# Fitting an antibody to a RelE/ParE toxin

How do you grip a surface that is greasy in one place and charged right beside it? This site on a bacterial RelE/ParE family toxin, from a type II toxin-antitoxin system, combines hydrophobic helices, charged side chains and a polar N-terminal stretch. The binder is an antibody Fv.

Target sequence: MTYQIEYTESAIDDIAYFKKYERVLIVTAIEEQLTYEPIREVRNRKPMGANALARWEVRVGKYRIFYDVEVLDRVVLIKAVGWKAHNTLYIRGKEYPL

Starting design: VH: QVQLQESGPGLVKPSETLSLTCTVSGFSVSRDTWHWVRQAPGKGLEWLGVINLFEVTRYNTPFTSRLTISVDTSKNQFSLKLSSVTAADTAVYYCARQESRSLEHWGQGTLVTVSS VL: EIVLTQSPDFQSVTPKEKVTITCRASQSVDDWLHWYQQKPDQSPKLLIKHASTLQSGIPSRFSGSGSGTDFTLTINSLEAEDAATYYCQQMYKYPFTFGQGTKLEIK

Computed backbone of the complex, before any changes:
């Protein structure tokens, strides 16, 4: 089952913070990994706990992509995009506590 | 209402660069995903490439070395450049807007002839 | 690259008859298969998206079915204005591809 990828306004701004080559890596990974099996739990993709940015997270190297899935509508909604350094999540250069 | 209009020279000499512009009205070019498709006379449709709202591009395999798709937000346009053209590049060129991962809105098309 | 093969290439049909056009993909495209109509000297027009969803403004005599590799466009009770070339397209995997087209003439 394939899914439409949609982005919140906040996620668009998060992605715009990155340099062009980083945006290519992130957007390509979103399309390749989340179009087909967004809710399948694997090593780099798992559900999030309560009070998280989104219900799901996928990891691409240092990058972290947070998304919700509407299975009935077949939509993946990208909620936030950041990166990890030293076990700390950053979104648009600001530390985000988890 | 979204409207798309292709423009550019109708005649291009072999080995030169074909350059086309799609002017978008009724919607911001920076907020969506835009495609180029062409059709040689009497032939079928051929997908050329896409540029999304993040300016990430994908090109059809035969065109990866020759094709550039770009956006000019100040003019609300996106464009196609195809280098080193031959007679095989003679076609009607269409711009199209993606909605729901389908091509719901198309320009009228513009014929480009590659000839000496 | 995913190849889409349409059948038939050409069909001449009497008005009010049922027309079936097929599209077969060289590998699964799930339901990311779209149908377009193109009349002479006109831009393609989206008819059916995602295998079976009728686009707004398209007459209900058009329908689509299938998933995976085998897809069908059906025109129930053909009208003279339906004379056109029909293309299937997959947007499942880059590069996106079109079928070779099916030209439909009305007797």
């Amino acid at each position: 089952m394939t899914y439409q990828i949609e982005y919140t306004e906040s996620a668009i701004d998060d992605i715009a913070y990155f340099k062009k080559y980083e945006r290519v890596l992130i957007v390509t990974a979103i399309e390749e990994q989340l179009t087909y099996e967004p809710i399948r739990e694997v090593r780099n993709r798992k559900p999030m706990g309560a009070n998280a940015l989104a219900r799901w997270e996928v990891r691409v190297g240092k990058y972290r992509i947070f998304y919700d899935v509407e299975v009935l509508d077949r939509v993946v909604l990208i909620k936030a995009v950041g990166w990890k350094a030293h076990n700390t999540l950053y979104i648009r250069g600001k530390e985000y506590p988890l | 209402q979204v409207q798309l209009q292709e423009s550019g020279p109708g005649l291009v000499k072999p080995s030169e660069t074909l350059s086309l512009t799609c002017t978008v009205s009724g919607f911001s070019v920076s907020r969506d995903t835009w495609h180029w498709v062409r059709q040689a006379p009497g032939k079928g449709l051929e997908w050329l490439g896409v540029i999304n709202l993040f300016e990430v591009t994908r090109y059809n395999t035969p065109f990866t070395s020759r094709l550039t798709i770009s956006v000019d937000t100040s003019k609300n346009q996106f464009s196609l450049k195809l280098s080193s053209v031959t007679a095989a590049d003679t076609a009607v060129y269409y711009c199209a807007r993606q909605e729901s991962r389908s091509l719901e809105h198309w320009g009228q098309g513009t014929l480009v002839t590659v000839s000496s | 690259e995913i190849v889409l093969t349409q059948s038939p290439d050409f069909q001449s049909v009497t008005p009010k008859e049922k027309v079936t056009i097929t599209c077969r993909a060289s590998q699964s495209v799930d339901d990311w298969l779209h149908w377009y109509q193109q009349k002479p000297d006109q831009s393609p027009k989206l008819l059916i998206k995602h295998a079976s969803t009728l686009q707004s403004g398209i007459p209900s005599r058009f329908s689509g079915s299938g998933s995976g590799t085998d897809f069908t466009l059906t025109i129930n009770s053909l009208e003279a204005e339906d004379a056109a070339t029909y293309y299937c397209q997959q947007m499942y995997k880059y590069p996106f591809t079109f079928g070779q087209g099916t030209k439909l003439e009305i007797k």

Nothing here is measured in a lab: structures and outcomes alike are computer predictions. HC and LC mark the binder's heavy and light chains, each numbered sequentially, and residues without a chain label belong to the target. Each variant is built on the working design, the best so far, and compared with it.

## The N-terminus and its surroundings

Problem: Could LC D30→L + LC W32→Y + LC Y92→D + LC Y94→T boost predicted affinity for the toxin?

Solution: No, predicted binding falls sharply. The original residues hydrogen-bond to M1, T2, Y36 and E31. The variant has no reliable placement, and the four mutations cannot be judged separately.

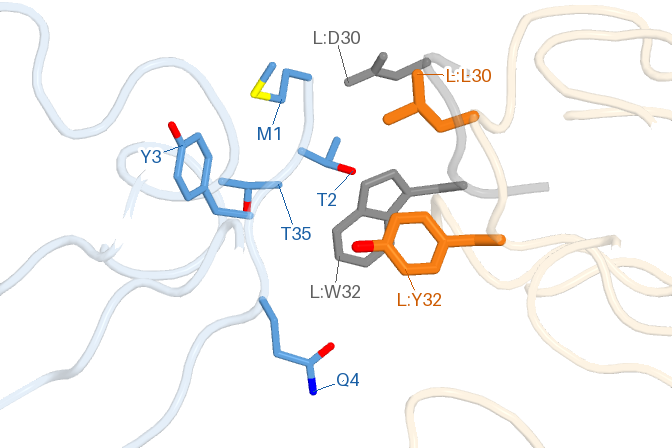
LC W32→Y and LC D30→L near target M1, T2, Y3 and Q4, with old side chains gray, new ones orange and target residues blue. Each close-up shows one of several predicted models, with close polar atoms joined by dashes; a bond that most other predictions lack is treated as absent in the text.

Problem: Is HC L53→Y + HC S100→I + HC R101→S + LC D31→N better, worse or the same?

Solution: Far worse, by prediction. HC L53 rests against I12, LC D31 pairs with R74, and the other two graze Q4. No convincing complex emerges to show which change matters.

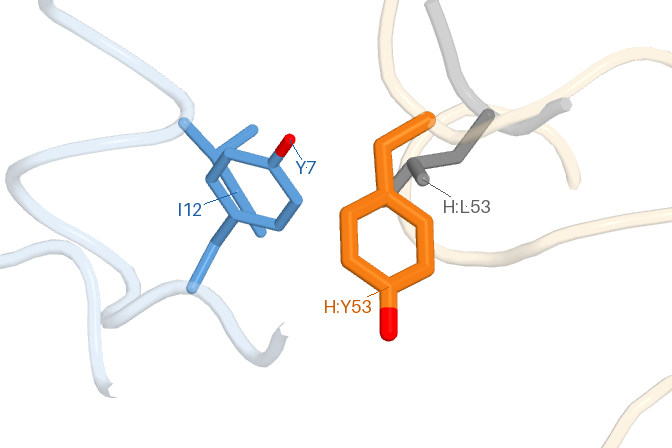
HC L53→Y beside target Y7 and I12.

Problem: How would binding shift with LC D30→S alone?

Solution: It is predicted to weaken greatly. The aspartate hydrogen-bonds to the M1 and T2 backbone and the T2 side chain. Serine may lack the reach or charge to stand in, though its placement is uncertain.

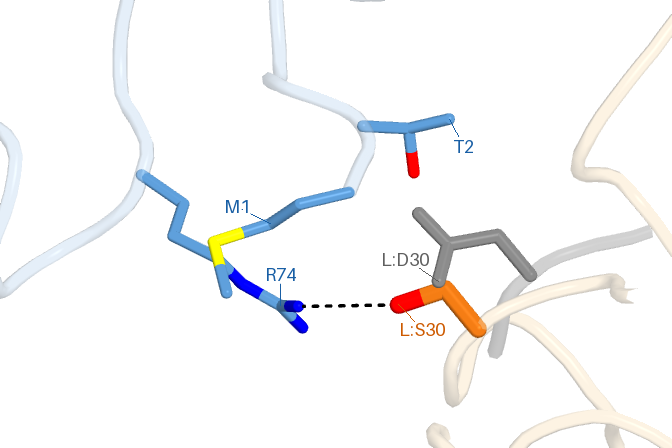
LC D30→S near target M1, T2 and R74.

Problem: Does HC T33→Y + LC Y92→V compromise recognition?

Solution: No, predicted recognition improves, and both mutations enter the working design. HC T33 has no stable partner, whereas the longer tyrosine hydrogen-bonds to E31. LC V92 still touches T2 but gives up Y36, and LC W32 loses its bond to T2. The new bond may outweigh these losses, but neither mutation is tested alone.

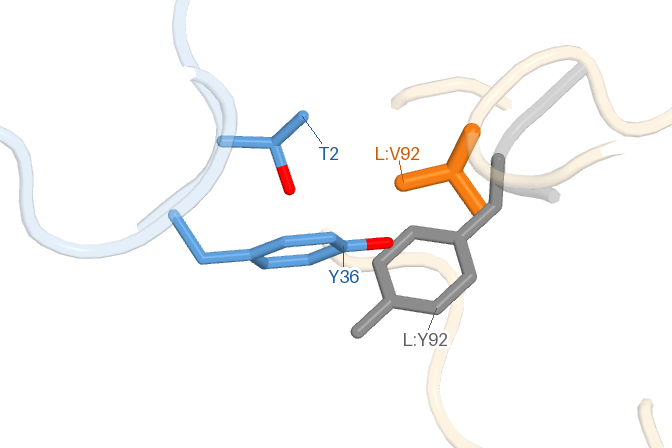
LC Y92→V beside target T2 and Y36.

Problem: Could HC R58→D + LC D30→F tighten modelled binding?

Solution: No, binding is expected to loosen severely, and there is no dependable model of the complex. HC R58 forms salt bridges with E31 and E32, which would probably repel aspartate. Phenylalanine cannot supply the side-chain hydrogen bonds of LC D30.

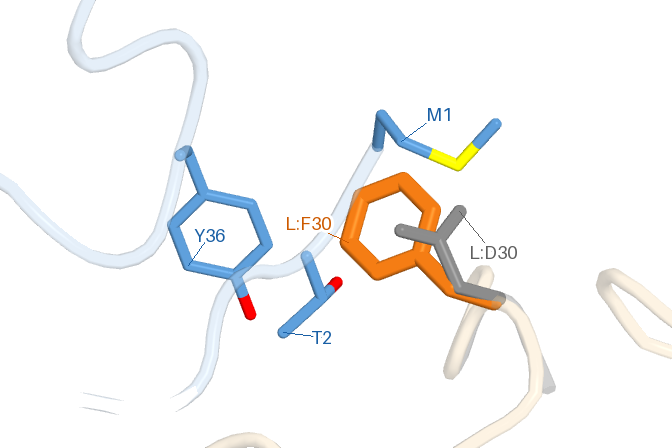
LC D30→F, laid onto the earlier design's pose, near target M1, T2 and Y36.

Problem: Is LC W32→D better than the working design, worse or the same?

Solution: Better, in the prediction, and it is kept. Tryptophan lies against T2, Y3 and Q4. Aspartate instead hydrogen-bonds to the M1 and T2 backbone and the T2 side chain, and forms a salt bridge with R74, suggesting that this spot prefers a carboxylate to bulk.

Elsewhere, LC D30 cedes its bonds to T2, HC Y33 switches from E31 to the I5 backbone, HC Q98 bonds to Q4, and HC L53 gains contact with Y7.

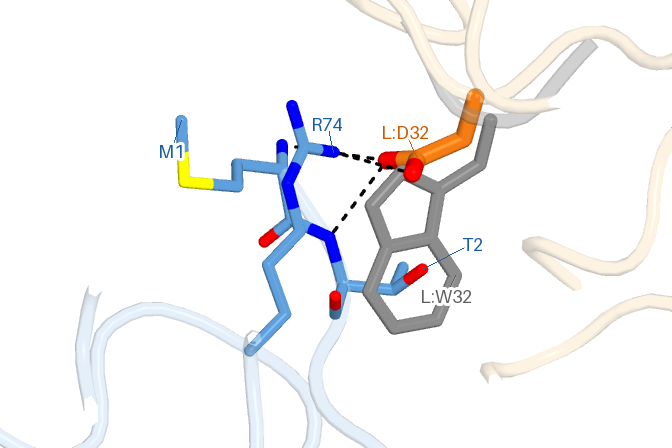
LC W32→D near target M1, T2 and R74, with the old binder laid onto the new pose.

## The first strand and its flanks

Problem: How would binding respond to HC Y33→D + HC S100→N + LC D32→W + LC V92→Y?

Solution: It is expected to weaken drastically, and the binder's position becomes unclear. Plausible causes are losing the tyrosine that reaches I5 and the aspartate that holds M1, T2 and R74. HC S100 and LC V92 bond to Q4 and Y36 through their backbones, which may make them more forgiving.

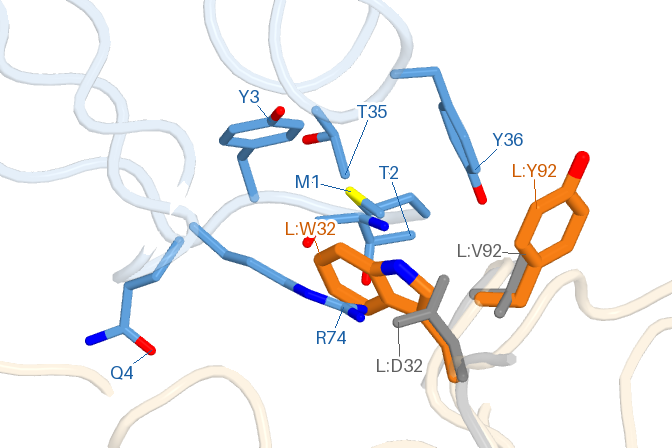
LC D32→W and LC V92→Y, laid onto the earlier pose, near target M1, T2, Y36 and R74.

Problem: Does HC L53→W compromise recognition?

Solution: Yes, modelled recognition suffers. Leucine touches Y7 and I12, tryptophan only I12. HC F54 loses I12, HC Y33 swings from I5 back to E31, and LC V92 loses its bond to Y36. The larger ring seems to displace its neighbors, at a cost that a new salt bridge from HC E55 to K20 does not cover.

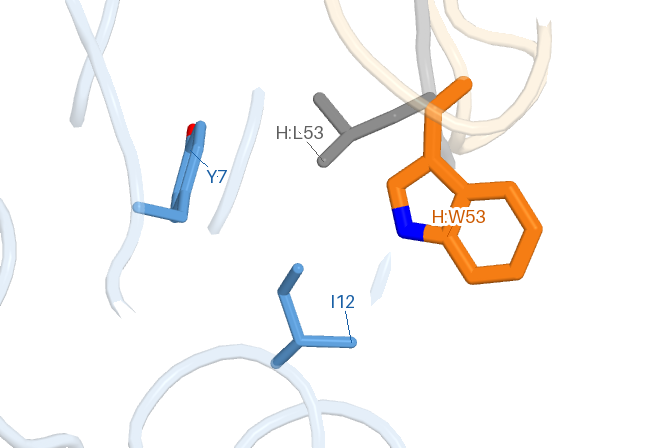
HC L53→W beside target Y7 and I12.

Problem: Could HC Y33→A + HC R101→K + LC D32→F + LC V92→Y raise computed affinity?

Solution: No, expected affinity drops steeply, with no trustworthy binding geometry. HC R101 now lies along T2, Y3 and Q4, and LC V92 touches T2 and Y36. Either change could contribute, but the clearest chemical losses are again the polar groups of HC Y33 and LC D32.

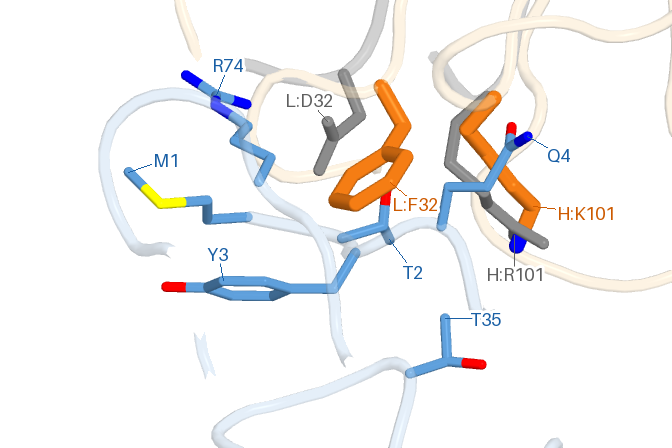
LC D32→F and HC R101→K, laid onto the earlier pose, near target T2, Y3, Q4 and R74.

Problem: Does HC Y33→T + LC D32→Q come out better, worse or the same?

Solution: Much worse, as computed. Threonine loses the I5 bond, and neutral glutamine merely touches T2, without aspartate's hydrogen bonds or salt bridge. HC Q98 also releases Q4. Being polar is apparently not enough for this pair, where length and charge probably matter too.

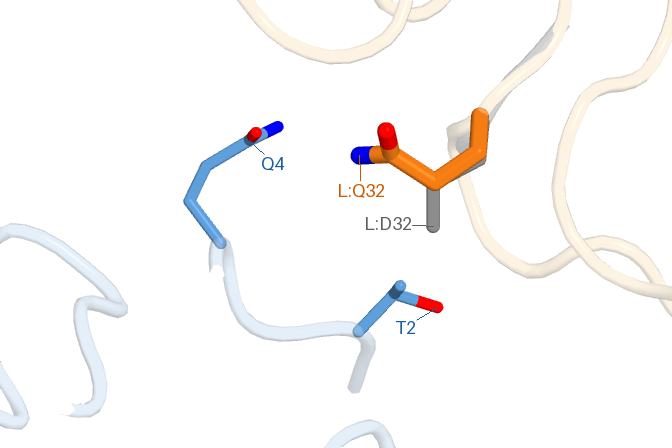
LC D32→Q near target T2 and Q4, with the old binder laid onto the new pose.

Problem: How would binding shift if the binder took on HC E99→Y + LC D31→W?

Solution: It is predicted to weaken a great deal. HC 99 only brushes Q4 either way, while LC 31 trades its R74 salt bridge for contact with M1. The bonds from HC Y33 to I5 and HC Q98 to Q4 disappear, hinting at a disturbed hold on the strand.

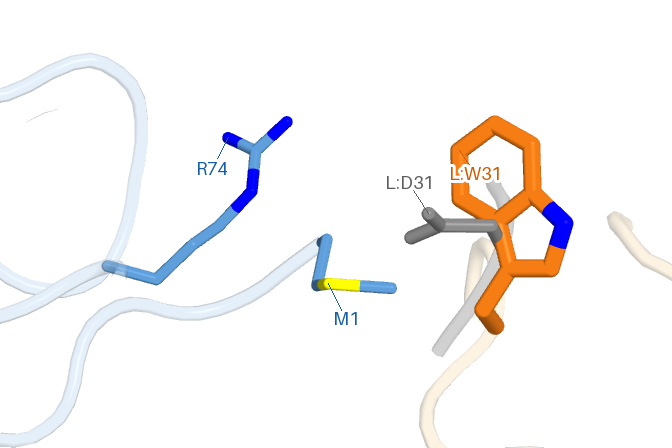
LC D31→W near target M1 and R74.

## The helical face and the light-chain rim

Problem: Does HC N52→K + HC R101→T + HC S102→T + LC V92→Y impair recognition?

Solution: No, recognition is predicted to improve, and all four carry forward. HC N52 hardly reaches V27 and E31, while lysine forms a salt bridge with E31. HC T101 lets go of T2 but keeps Y3 and Q4, LC Y92 keeps Y36, and HC 102 remains without a stable partner.

Nearby, HC R31 gains a bond to the Y7 backbone, and HC F54 moves from Y7 and V27 to A16 and R23. The lysine is an appealing explanation, but no variant isolates it.

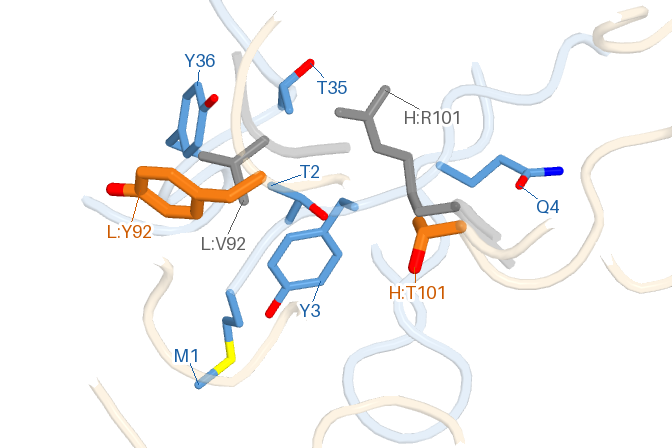
HC R101→T and LC V92→Y near target T2, Y3, Q4 and Y36.

Problem: Could HC Y33→V + HC F54→I + HC Q98→L + LC D32→Y boost modelled binding?

Solution: No, predicted binding falls heavily, and no credible arrangement is found. The variant removes side chains that bond to I5, Q4 and the N-terminus, plus the ring covering I12, I15, A16 and R23. Any of these losses could matter.

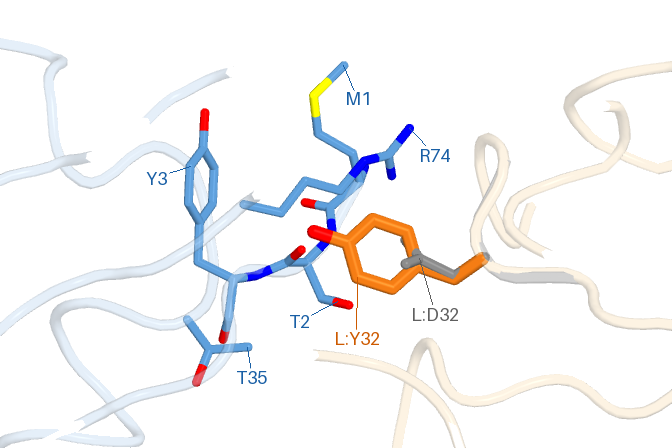
LC D32→Y, laid onto the earlier pose, near target M1, T2 and R74.

Problem: Is LC Y92→H better, worse or the same?

Solution: About the same in the model, so tyrosine stays. Both rings lean on Y36, and both residues bond to it through their own backbone, which probably explains the tolerance.

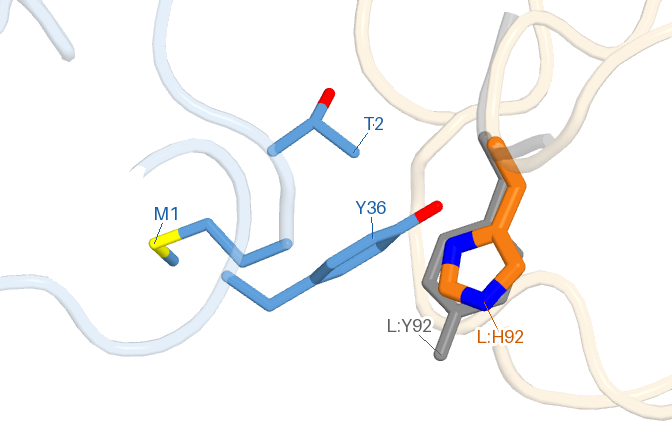
LC Y92→H near target M1, T2 and Y36.

Problem: What would HC K52→D + HC V56→E + HC E99→D + HC T101→V do to binding?

Solution: Computed binding weakens sharply. The complex cannot be placed reliably, but chemistry suggests two conflicts: aspartate replaces the lysine facing acidic E31, and glutamate brings charge to hydrophobic V24 and V27. The other two changes, near Y3 and Q4, look milder.

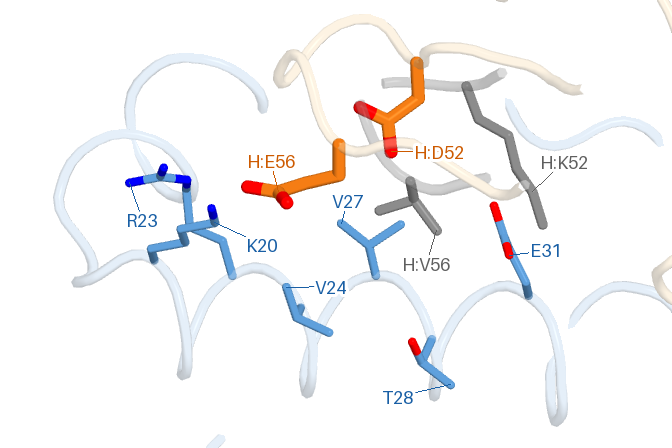
HC V56→E and HC K52→D near target V24, V27 and E31.

Problem: Does HC R31→Y + HC D32→N + HC K52→P + LC K93→R compromise recognition?

Solution: Yes, severely, according to the prediction. HC Y31 keeps I12 but loses arginine's links to E9 and Y7. Proline forfeits the E31 salt bridge, although HC R58 picks one up, and helix packing thins. Any relief from neutralizing HC D32 beside acidic E6 seems insufficient. LC 93 only skims Y36 either way.

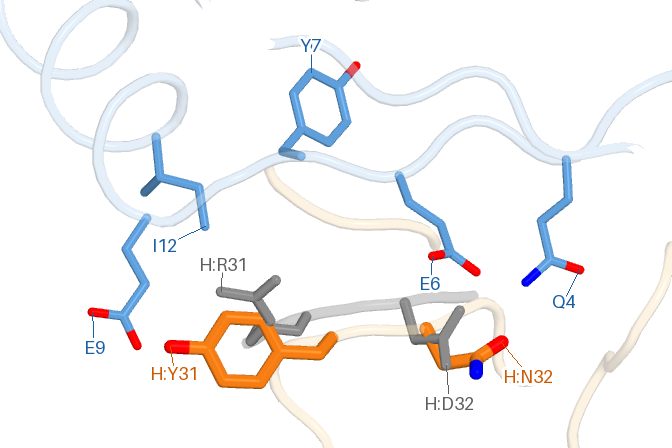
HC R31→Y and HC D32→N near target E6, Y7, E9 and I12.

Problem: Could HC V56→T + LC D32→T improve expected affinity?

Solution: No, predicted affinity is far lower, with no settled pose. One threonine puts a hydroxyl where valine meets V24 and V27, and the other removes the carboxylate serving M1, T2 and R74. Their shares of the loss are unknown.

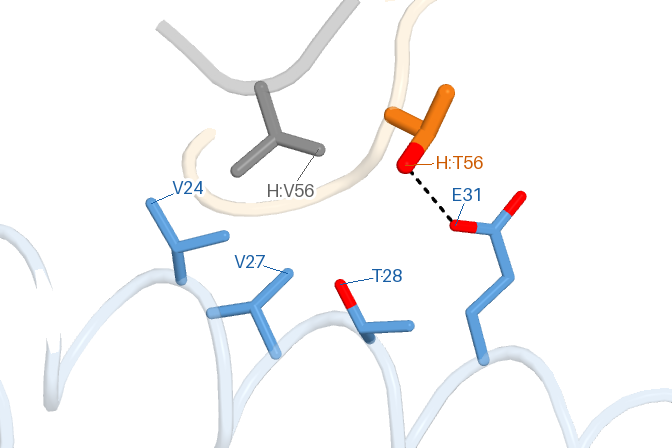
HC V56→T near target V24, V27, T28 and E31.

Problem: Is LC D31→W on its own better, worse or the same?

Solution: Predicted binding stays about level, and aspartate is retained. Tryptophan loses the R74 salt bridge and finds no lasting contact, perhaps tolerably because LC D32 also pairs with R74. This casts suspicion on HC E99→Y in the earlier pairing, though the working design has since changed.

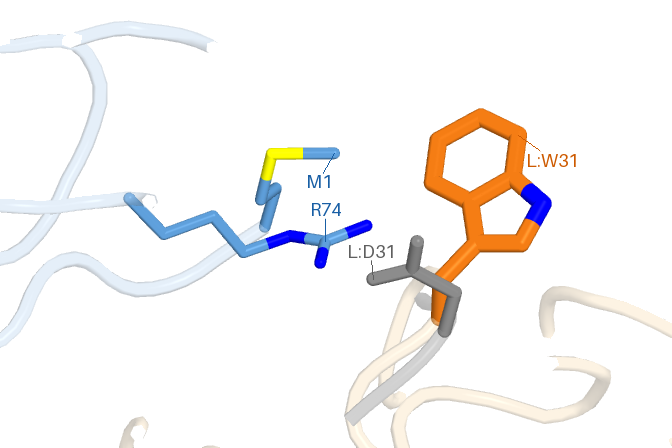
LC D31→W beside target M1 and R74.

## The whole interface

The best design carries HC T33→Y + HC N52→K + HC R101→T + HC S102→T + LC W32→D, with LC 92 back at tyrosine. Its interface is modelled with confidence, and its predicted binding is far better than at the start.

Final design: VH: QVQLQESGPGLVKPSETLSLTCTVSGFSVSRDYWHWVRQAPGKGLEWLGVIKLFEVTRYNTPFTSRLTISVDTSKNQFSLKLSSVTAADTAVYYCARQESTTLEHWGQGTLVTVSS VL: EIVLTQSPDFQSVTPKEKVTITCRASQSVDDDLHWYQQKPDQSPKLLIKHASTLQSGIPSRFSGSGSGTDFTLTINSLEAEDAATYYCQQMYKYPFTFGQGTKLEIK

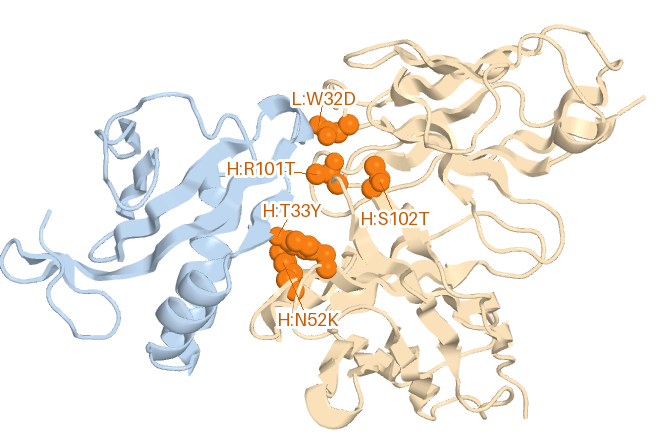
The final complex, with the target pale blue, the binder pale orange and side chains that differ from the start as orange spheres.

At the toxin's N-terminus, the predictions favor aspartates at LC 30 and LC 32, each supported by a single mutation. Along the strand, they favor hydrogen bonds: HC Y33 to the I5 backbone, and HC Q98 and the backbones of HC 100 and HC 101 to Q4.

On the helices, they favor hydrophobic HC L53, HC F54 and HC V56, flanked by positive HC R31 and HC K52 opposite E9 and E31. Most of these heavy-chain preferences are inferred from combined mutations. LC 92 accepts tyrosine or histidine against Y36, and LC 31 can spare its charge.

The predictions argue against tryptophan's bulk at HC 53, acids facing E31, polar groups against V24 and V27, and giving up either carboxylate that holds the N-terminus.